# Side-chain substitutions in a minibinder against a DSBA-like protein

The target is a DSBA-like thioredoxin domain-containing protein from Betaproteobacteria.

Target sequence: MKLIYVGDPMCSWCYGFGAPLDAALAEHPELPVALLLGGLRPYTAGPMPAARKAEIGGHWARVRERSGAAFAPFATHPVLSREDFIYDTEPACRAVVTARSIDQARVLPLFHAIQAAFYREGRDVTRSPVLVDIAAENGLDRAAFAAAIDSGAMRAATRRDFETASSWGIQGYPALLLERDGRLSSVTHGFVPCAALRIRLAQALTSGGA

Starting binder: EIPFMSEKEFKRLLKLDKEEFKRELREWLREEGHEGNEKAYKRYSYYYRVYVETGGEEDNFPPY

Structure prediction before any mutation:
Amino acid sequence: MKLIYVGDPMCSWCYGFGAPLDAALAEHPELPVALLLGGLRPYTAGPMPAARKAEIGGHWARVRERSGAAFAPFATHPVLSREDFIYDTEPACRAVVTARSIDQARVLPLFHAIQAAFYREGRDVTRSPVLVDIAAENGLDRAAFAAAIDSGAMRAATRRDFETASSWGIQGYPALLLERDGRLSSVTHGFVPCAALRIRLAQALTSGGA
Amino acid sequence: EIPFMSEKEFKRLLKLDKEEFKRELREWLREEGHEGNEKAYKRYSYYYRVYVETGGEEDNFPPY
Repeated sequence: MKLIYVGDPMCSWCYGFGAPLDAALAEHPELPVALLLGGLRPYTAGPMPAARKAEIGGHWARVRERSGAAFAPFATHPVLSREDFIYDTEPACRAVVTARSIDQARVLPLFHAIQAAFYREGRDVTRSPVLVDIAAENGLDRAAFAAAIDSGAMRAATRRDFETASSWGIQGYPALLLERDGRLSSVTHGFVPCAALRIRLAQALTSGGA
Repeated sequence: EIPFMSEKEFKRLLKLDKEEFKRELREWLREEGHEGNEKAYKRYSYYYRVYVETGGEEDNFPPY
């Protein structure tokens, strides 16, 4: 029996979901958690129009209101304010998959660190050198990570994560699933606050209890 | 490639029953130059299903 968290480090609802998830995991320390990268906006080719950027600002305000997560000021966000910024979430996903190939214990911590780097610190997590810096800051060997992150093997492994999530019918994030005896059941298909997540997880654990 | 639907447009579609939502979503995709884009259709259908099943209690839209 294990939890499967399907997420993307450049998804704001996933960023807001960090505290609820941490609280739920702390109440069930014996329950393993696996992270699957779902791919929110992978392989995006061009920058988004100014009107779309304005929508993101309002959306981040809503995530902050619901979750309490800290965001850099949207109007002066060093990355989103750039006309040439391309909101491609694949490189950040690949960084997390790369961590999985090196040290599984660092996967969820790196996922959280990349989110904080983008949403709170204004770092460009679409760039491999930035992702290498973040990985090194979070206890991964810099040389090993730098050698692996842009490899064909890590690109293929990341694509397989996206395909697995899609094969389960997951098209939006965060999603939290419970795997028991080869069966998947849903805990949530979106952000919920901590109190709601605790109830849902308790219900999922007892409903599948046979 | 998945075209981005504004929150205003998605809120309009959320008011529709399931069959009308499906019809309107395909029309919207056609208007956006994405006729036959099954990946986009699946994603927005997923957002609709989650919204209907949870009464809007679970948040996963928009995708940023």

All structures and binding outcomes here are computed predictions, not measurements.

## 1. Tyrosine in place of Glu58

The binder's Glu58, in its C-terminal loop, hydrogen-bonds to target Thr188 and the His189 backbone, lies against Gly190 and Val192, and forms a salt bridge with Arg200. With tyrosine here, the binder is predicted to bind less tightly. The ring reaches Val192 and hydrogen-bonds to Arg200, but may be too bulky for the site. Glu58 stays.

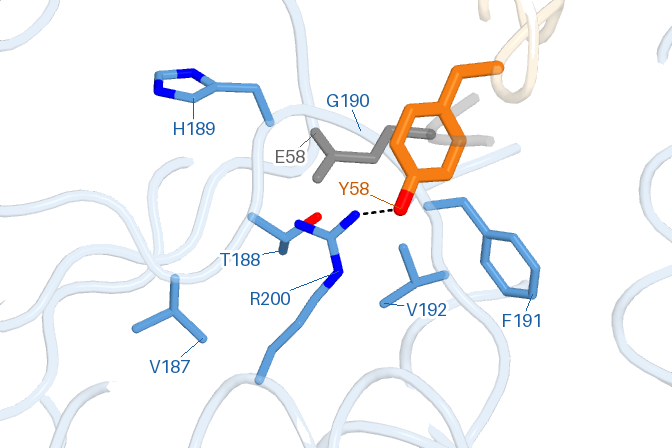
Tyrosine in place of Glu58 near target Thr188, Val192 and Arg200, with the old side chain gray, the new one orange and target residues blue. Only one of the repeated predictions is pictured each time, with dashes for its possible hydrogen bonds; the discussion ignores those that don't recur across predictions.

## 2. Leucine in place of Glu58

Leucine removes the carboxylate that engages target Thr188 and Arg200. For predicted binding, this is harmful. Leu58 finds no lasting contact, so the polar bonds seem to be lost without compensation. The starting design remains the running best.

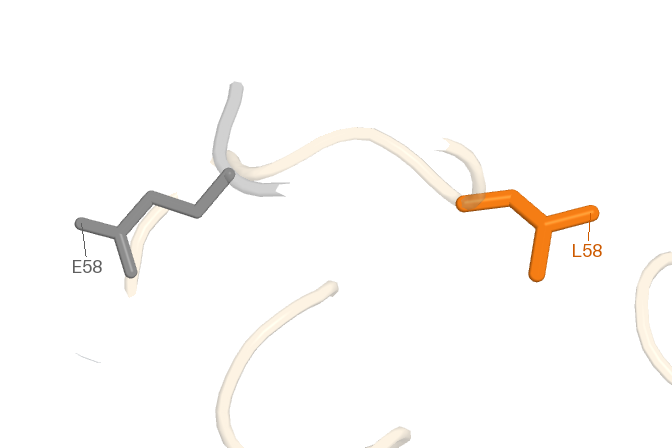
Leucine in place of Glu58, with the old binder overlaid on the new pose and no target residue near enough to draw.

## 3. Alanine in place of Glu58

Alanine trims the same Arg200-binding side chain to a methyl group. Against the running best, predicted binding is stronger. Ala58 only grazes the target, but binder Glu57 now meets target Ala196, and binder Asn60 meets Gly172 and Gly190. A small residue may let the loop settle where larger ones cannot. Ala58 is carried forward.

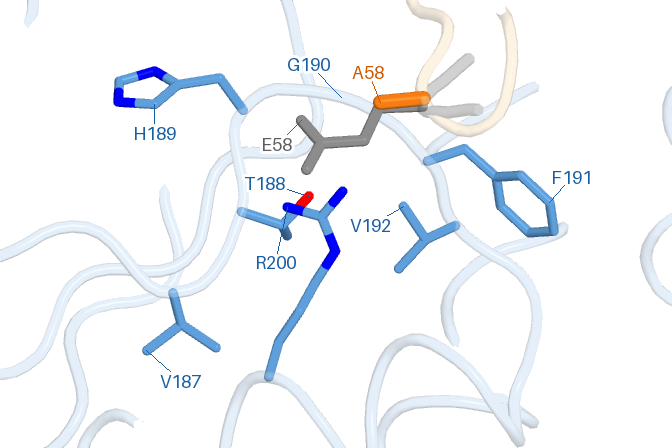
Alanine in place of Glu58, near target His189, Phe191, Val192 and Arg200.

## 4. Phenylalanine in place of Tyr46, glycine in place of Glu57

Tyr46, in the binder's third helix, rests on target Ile170, Gln171 and Gly172 and hydrogen-bonds to His189. Glu57 touches target Arg66 and Ala196 and pairs with Arg200. The variant is predicted to be strongly affinity-reducing. Phe46 keeps the packing without the hydrogen bond, while Gly57 has no stable contact. Either loss could be responsible, and neither substitution is kept.

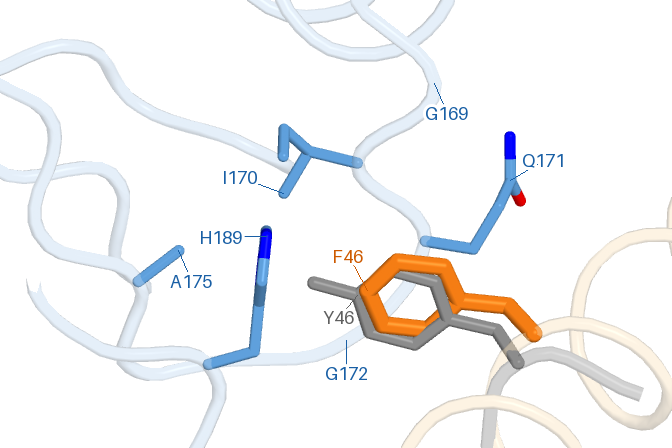
Phenylalanine in place of Tyr46, beside target Ile170, Gln171, Gly172 and His189.

## 5. Histidine in place of Tyr47

Binder Tyr47, also in the third helix, only brushes target Leu40, Gln171 and Gly172. Following this substitution, the binder is expected to bind less tightly. His47 still skims Gln171 and Gly172, while binder Asn60 loses its packing. The tyrosine may support its neighbours, though its own contacts explain little. It stays.

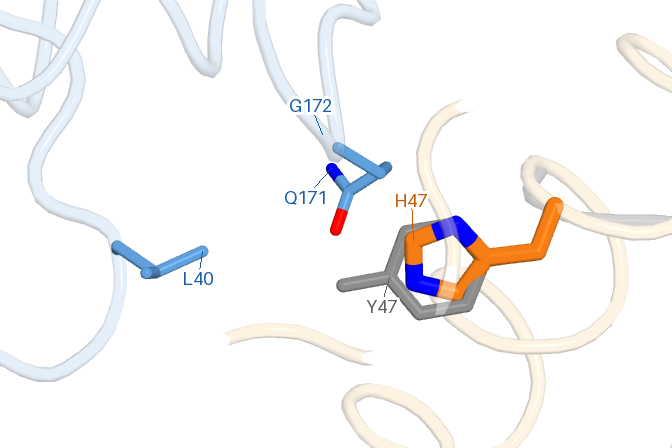
Histidine in place of Tyr47, near target Leu40, Gln171 and Gly172.

## 6. Phenylalanine in place of Tyr46, aspartate in place of Glu57

This pair removes the hydroxyl that bonds to target His189 and shortens the acid that reaches Arg200. For modelled binding, it is very harmful. Phe46 loses that hydrogen bond and the Ile170 contact, and Asp57 retains only a backbone bond to target Arg66. Aspartate may be too short for the salt bridge, but the two effects cannot be separated. Both are discarded.

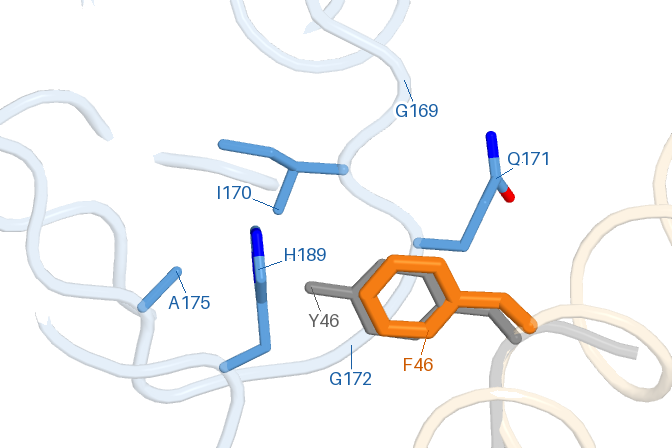
Phenylalanine in place of Tyr46, with target Gln171, Gly172 and His189 nearby.

## 7. Serine in place of Lys42

Lys42, in the binder's third helix, leans on target Gln171. Serine versus the running best: about equivalent in predicted binding. Ser42 hydrogen-bonds to Gln171, but the binder's N-terminal loop loses contacts with target Arg41, so gains and losses may cancel. Lys42 is retained.

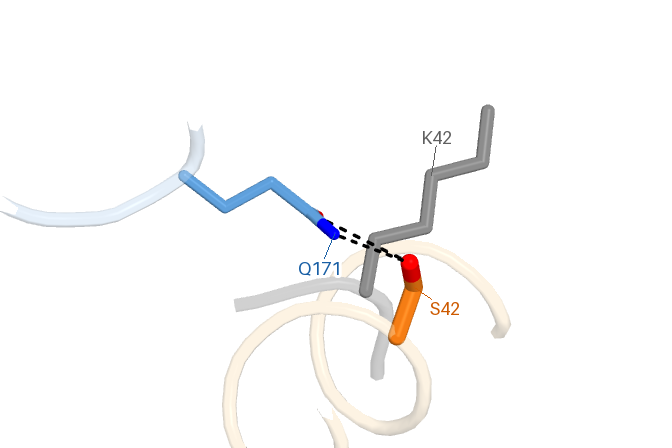
Serine in place of Lys42, next to target Gln171.

## 8. Lysine in place of both Val50 and Pro63

Binder Val50 sits against target His189, and Pro63, in the C-terminal loop, against Leu40. The prediction classes this variant as sharply affinity-reducing. No reliable bound arrangement emerges, so there are no new contacts to read. Lysine may suit these packing sites poorly, particularly near target Arg41, but neither substitution can be singled out. Both are dropped.

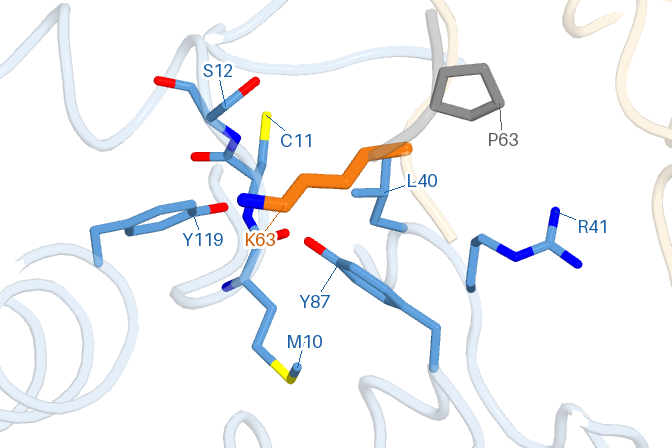
Lysine in place of Pro63, overlaid on the earlier design's pose near target Ser12, Leu40 and Arg41.

## 9. Tyrosine in place of Phe4, glutamate in place of Pro63

Phe4, in the binder's N-terminal loop, nestles against target Arg41, Met48 and Arg52, while Pro63 touches Leu40. With both substitutions, the binder is predicted to bind more tightly. Tyr4 extends its packing to target Pro49, and Glu63 keeps Leu40 while adding a salt bridge to Arg41. Either could account for the gain, and both join the running best.

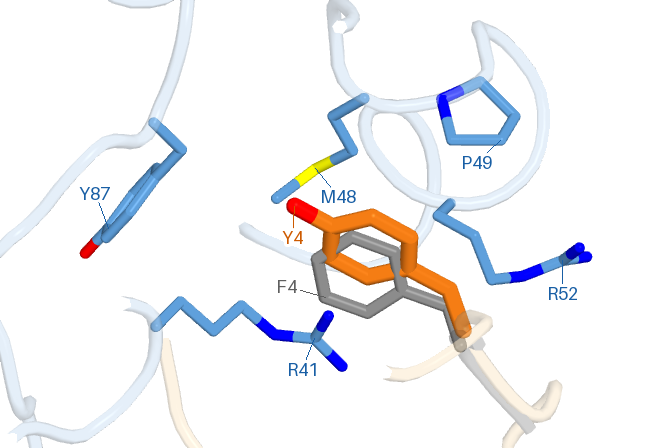
Tyrosine in place of Phe4, among target Arg41, Met48, Pro49 and Arg52.

## 10. Glutamine in place of Glu57

Binder Glu57 contacts target Arg66 and Ala196 and forms a salt bridge with Arg200. For predicted binding, its neutral counterpart is very damaging. Gln57 merely grazes Arg66. Together with the glycine and aspartate variants, this suggests that the position needs both charge and reach. Glu57 stays.

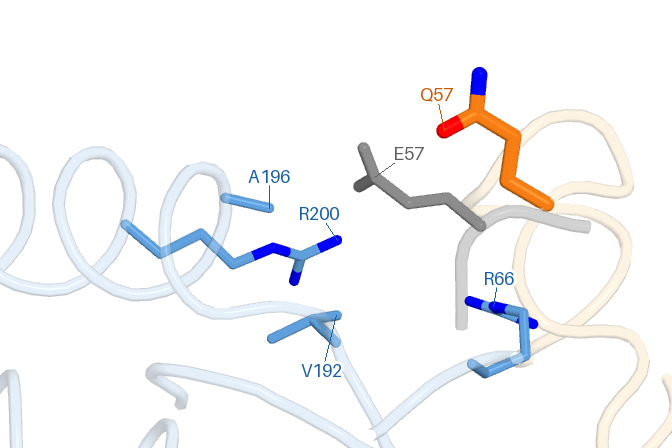
Glutamine in place of Glu57, near target Arg66, Ala196 and Arg200.

## 11. Proline in place of Arg43

Arg43, in the binder's third helix, hydrogen-bonds to the backbone of target Leu40 and Gln171, despite the like charge of nearby Arg41. Compared with the running best, computed binding is far weaker. Pro43 hardly reaches Gln171, and binder Ile2 and Tyr4 lose Arg41. Proline cannot donate hydrogen bonds and may also distort the helix. Arg43 is kept.

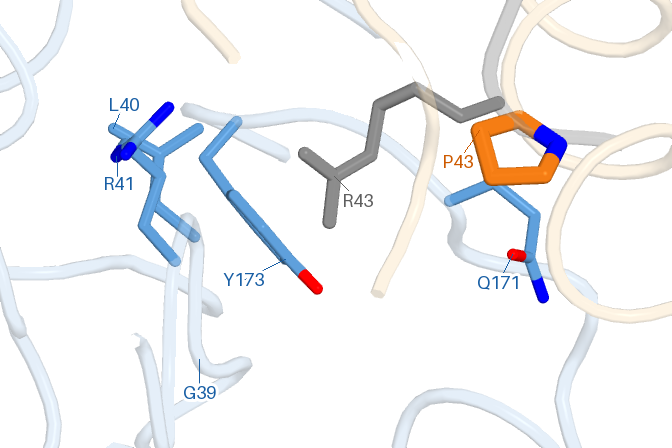
Proline in place of Arg43, near target Leu40, Arg41 and Gln171.

## 12. Tyrosine in place of Ile2

Binder Ile2 lies against target Arg41 and bonds to it through its own backbone. The variant is classed as strongly affinity-reducing in the prediction. Tyr2 makes only glancing contact, and binder Tyr4 leaves target Met48 and Pro49. The larger ring probably displaces the N-terminal loop. Ile2 remains.

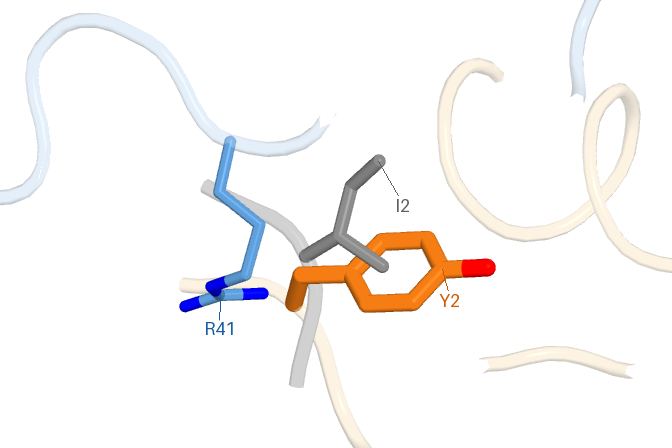
Tyrosine in place of Ile2, beside target Arg41.

## 13. Histidine in place of Tyr46

Binder Tyr46 covers target Ile170 through Gly172 and hydrogen-bonds to His189. With histidine, the binder is expected to bind much less tightly. His46 touches only Gln171 and His189, without the hydrogen bond. Both phenylalanine variants also lack that bond, suggesting that the hydroxyl matters along with ring size. Tyr46 stays.

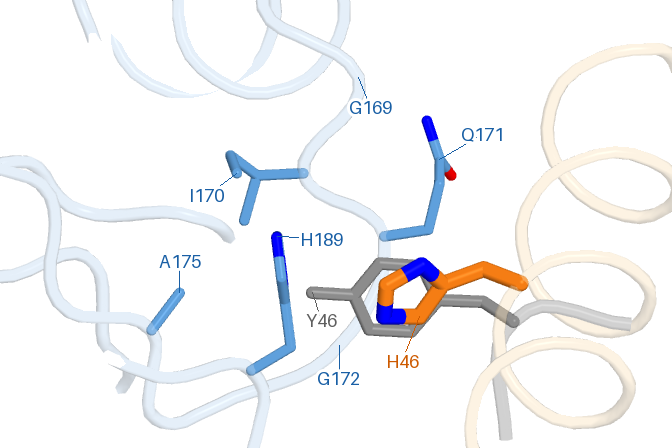
Histidine in place of Tyr46, near target Ile170, Gln171, Gly172 and His189.

## 14. Methionine in place of Tyr64

The binder's terminal Tyr64 packs against target Met48, Ile56 and Tyr87, and its backbone bonds to Trp60. For predicted binding, methionine is highly detrimental. Met64 keeps Met48 and Tyr87 but trades Ile56 and Trp60 for Ser12 and Arg52. A flexible chain probably fills this site less well than a ring. Tyr64 is retained.

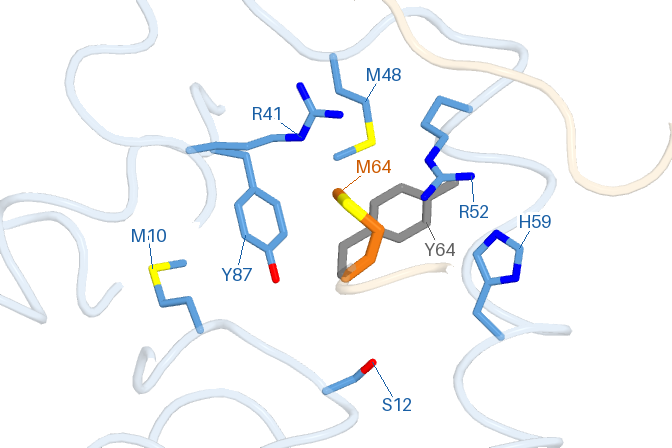
Methionine in place of Tyr64, among target Ser12, Met48, Arg52 and Tyr87.

## 15. Isoleucine in place of Asn60

Asn60, in the binder's C-terminal loop, rests on target Gly172 and Gly190. Isoleucine versus the running best: stronger predicted binding. Ile60 keeps both contacts and adds target Tyr173, while binder Asp59 regains a salt bridge with Arg66. A nonpolar side chain likely suits this glycine-lined surface better than an amide. Ile60 is adopted.

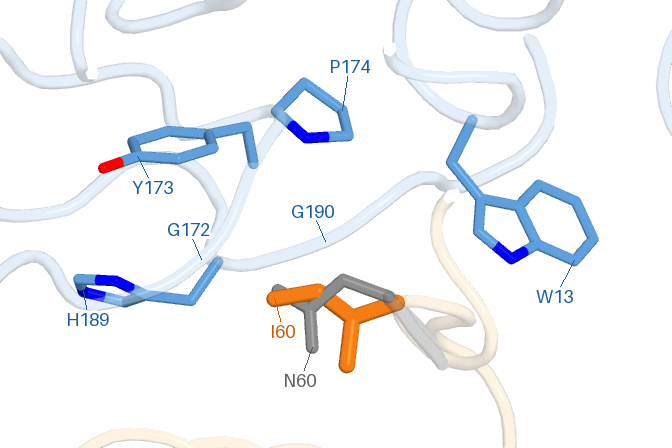
Isoleucine in place of Asn60, near target Gly172, Tyr173 and Gly190.

## What the predictions favor

The best design carries Tyr4, Ala58, Ile60 and Glu63, and is predicted to bind far better than the start.

Final binder: EIPYMSEKEFKRLLKLDKEEFKRELREWLREEGHEGNEKAYKRYSYYYRVYVETGGEADIFPEY

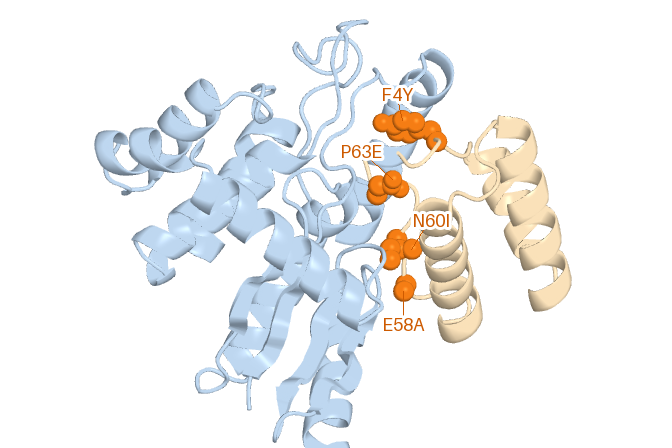
The final complex, with the target pale blue, the binder pale orange and side chains that differ from the start as orange spheres.

In the binder's third helix, the predictions favor Arg43 bonding to the target backbone, Tyr46 reaching target His189, and Tyr47 alongside. Position 42 accepts lysine or serine. In the N-terminal loop, they favor Ile2 against target Arg41 and a ring at position 4, where tyrosine is supported only jointly with Glu63.

In the C-terminal loop, they favor Glu57 paired with target Arg200, a small residue at 58, a branched hydrophobe at 60 and an aromatic Tyr64. Acidic Asp59 and Glu63 complement target Arg66 and Arg41.

They argue against bulky residues at binder positions 2 and 58, proline at 43, histidine at 46 or 47, a neutral residue at 57, methionine at 64, and lysines at 50 and 63 together.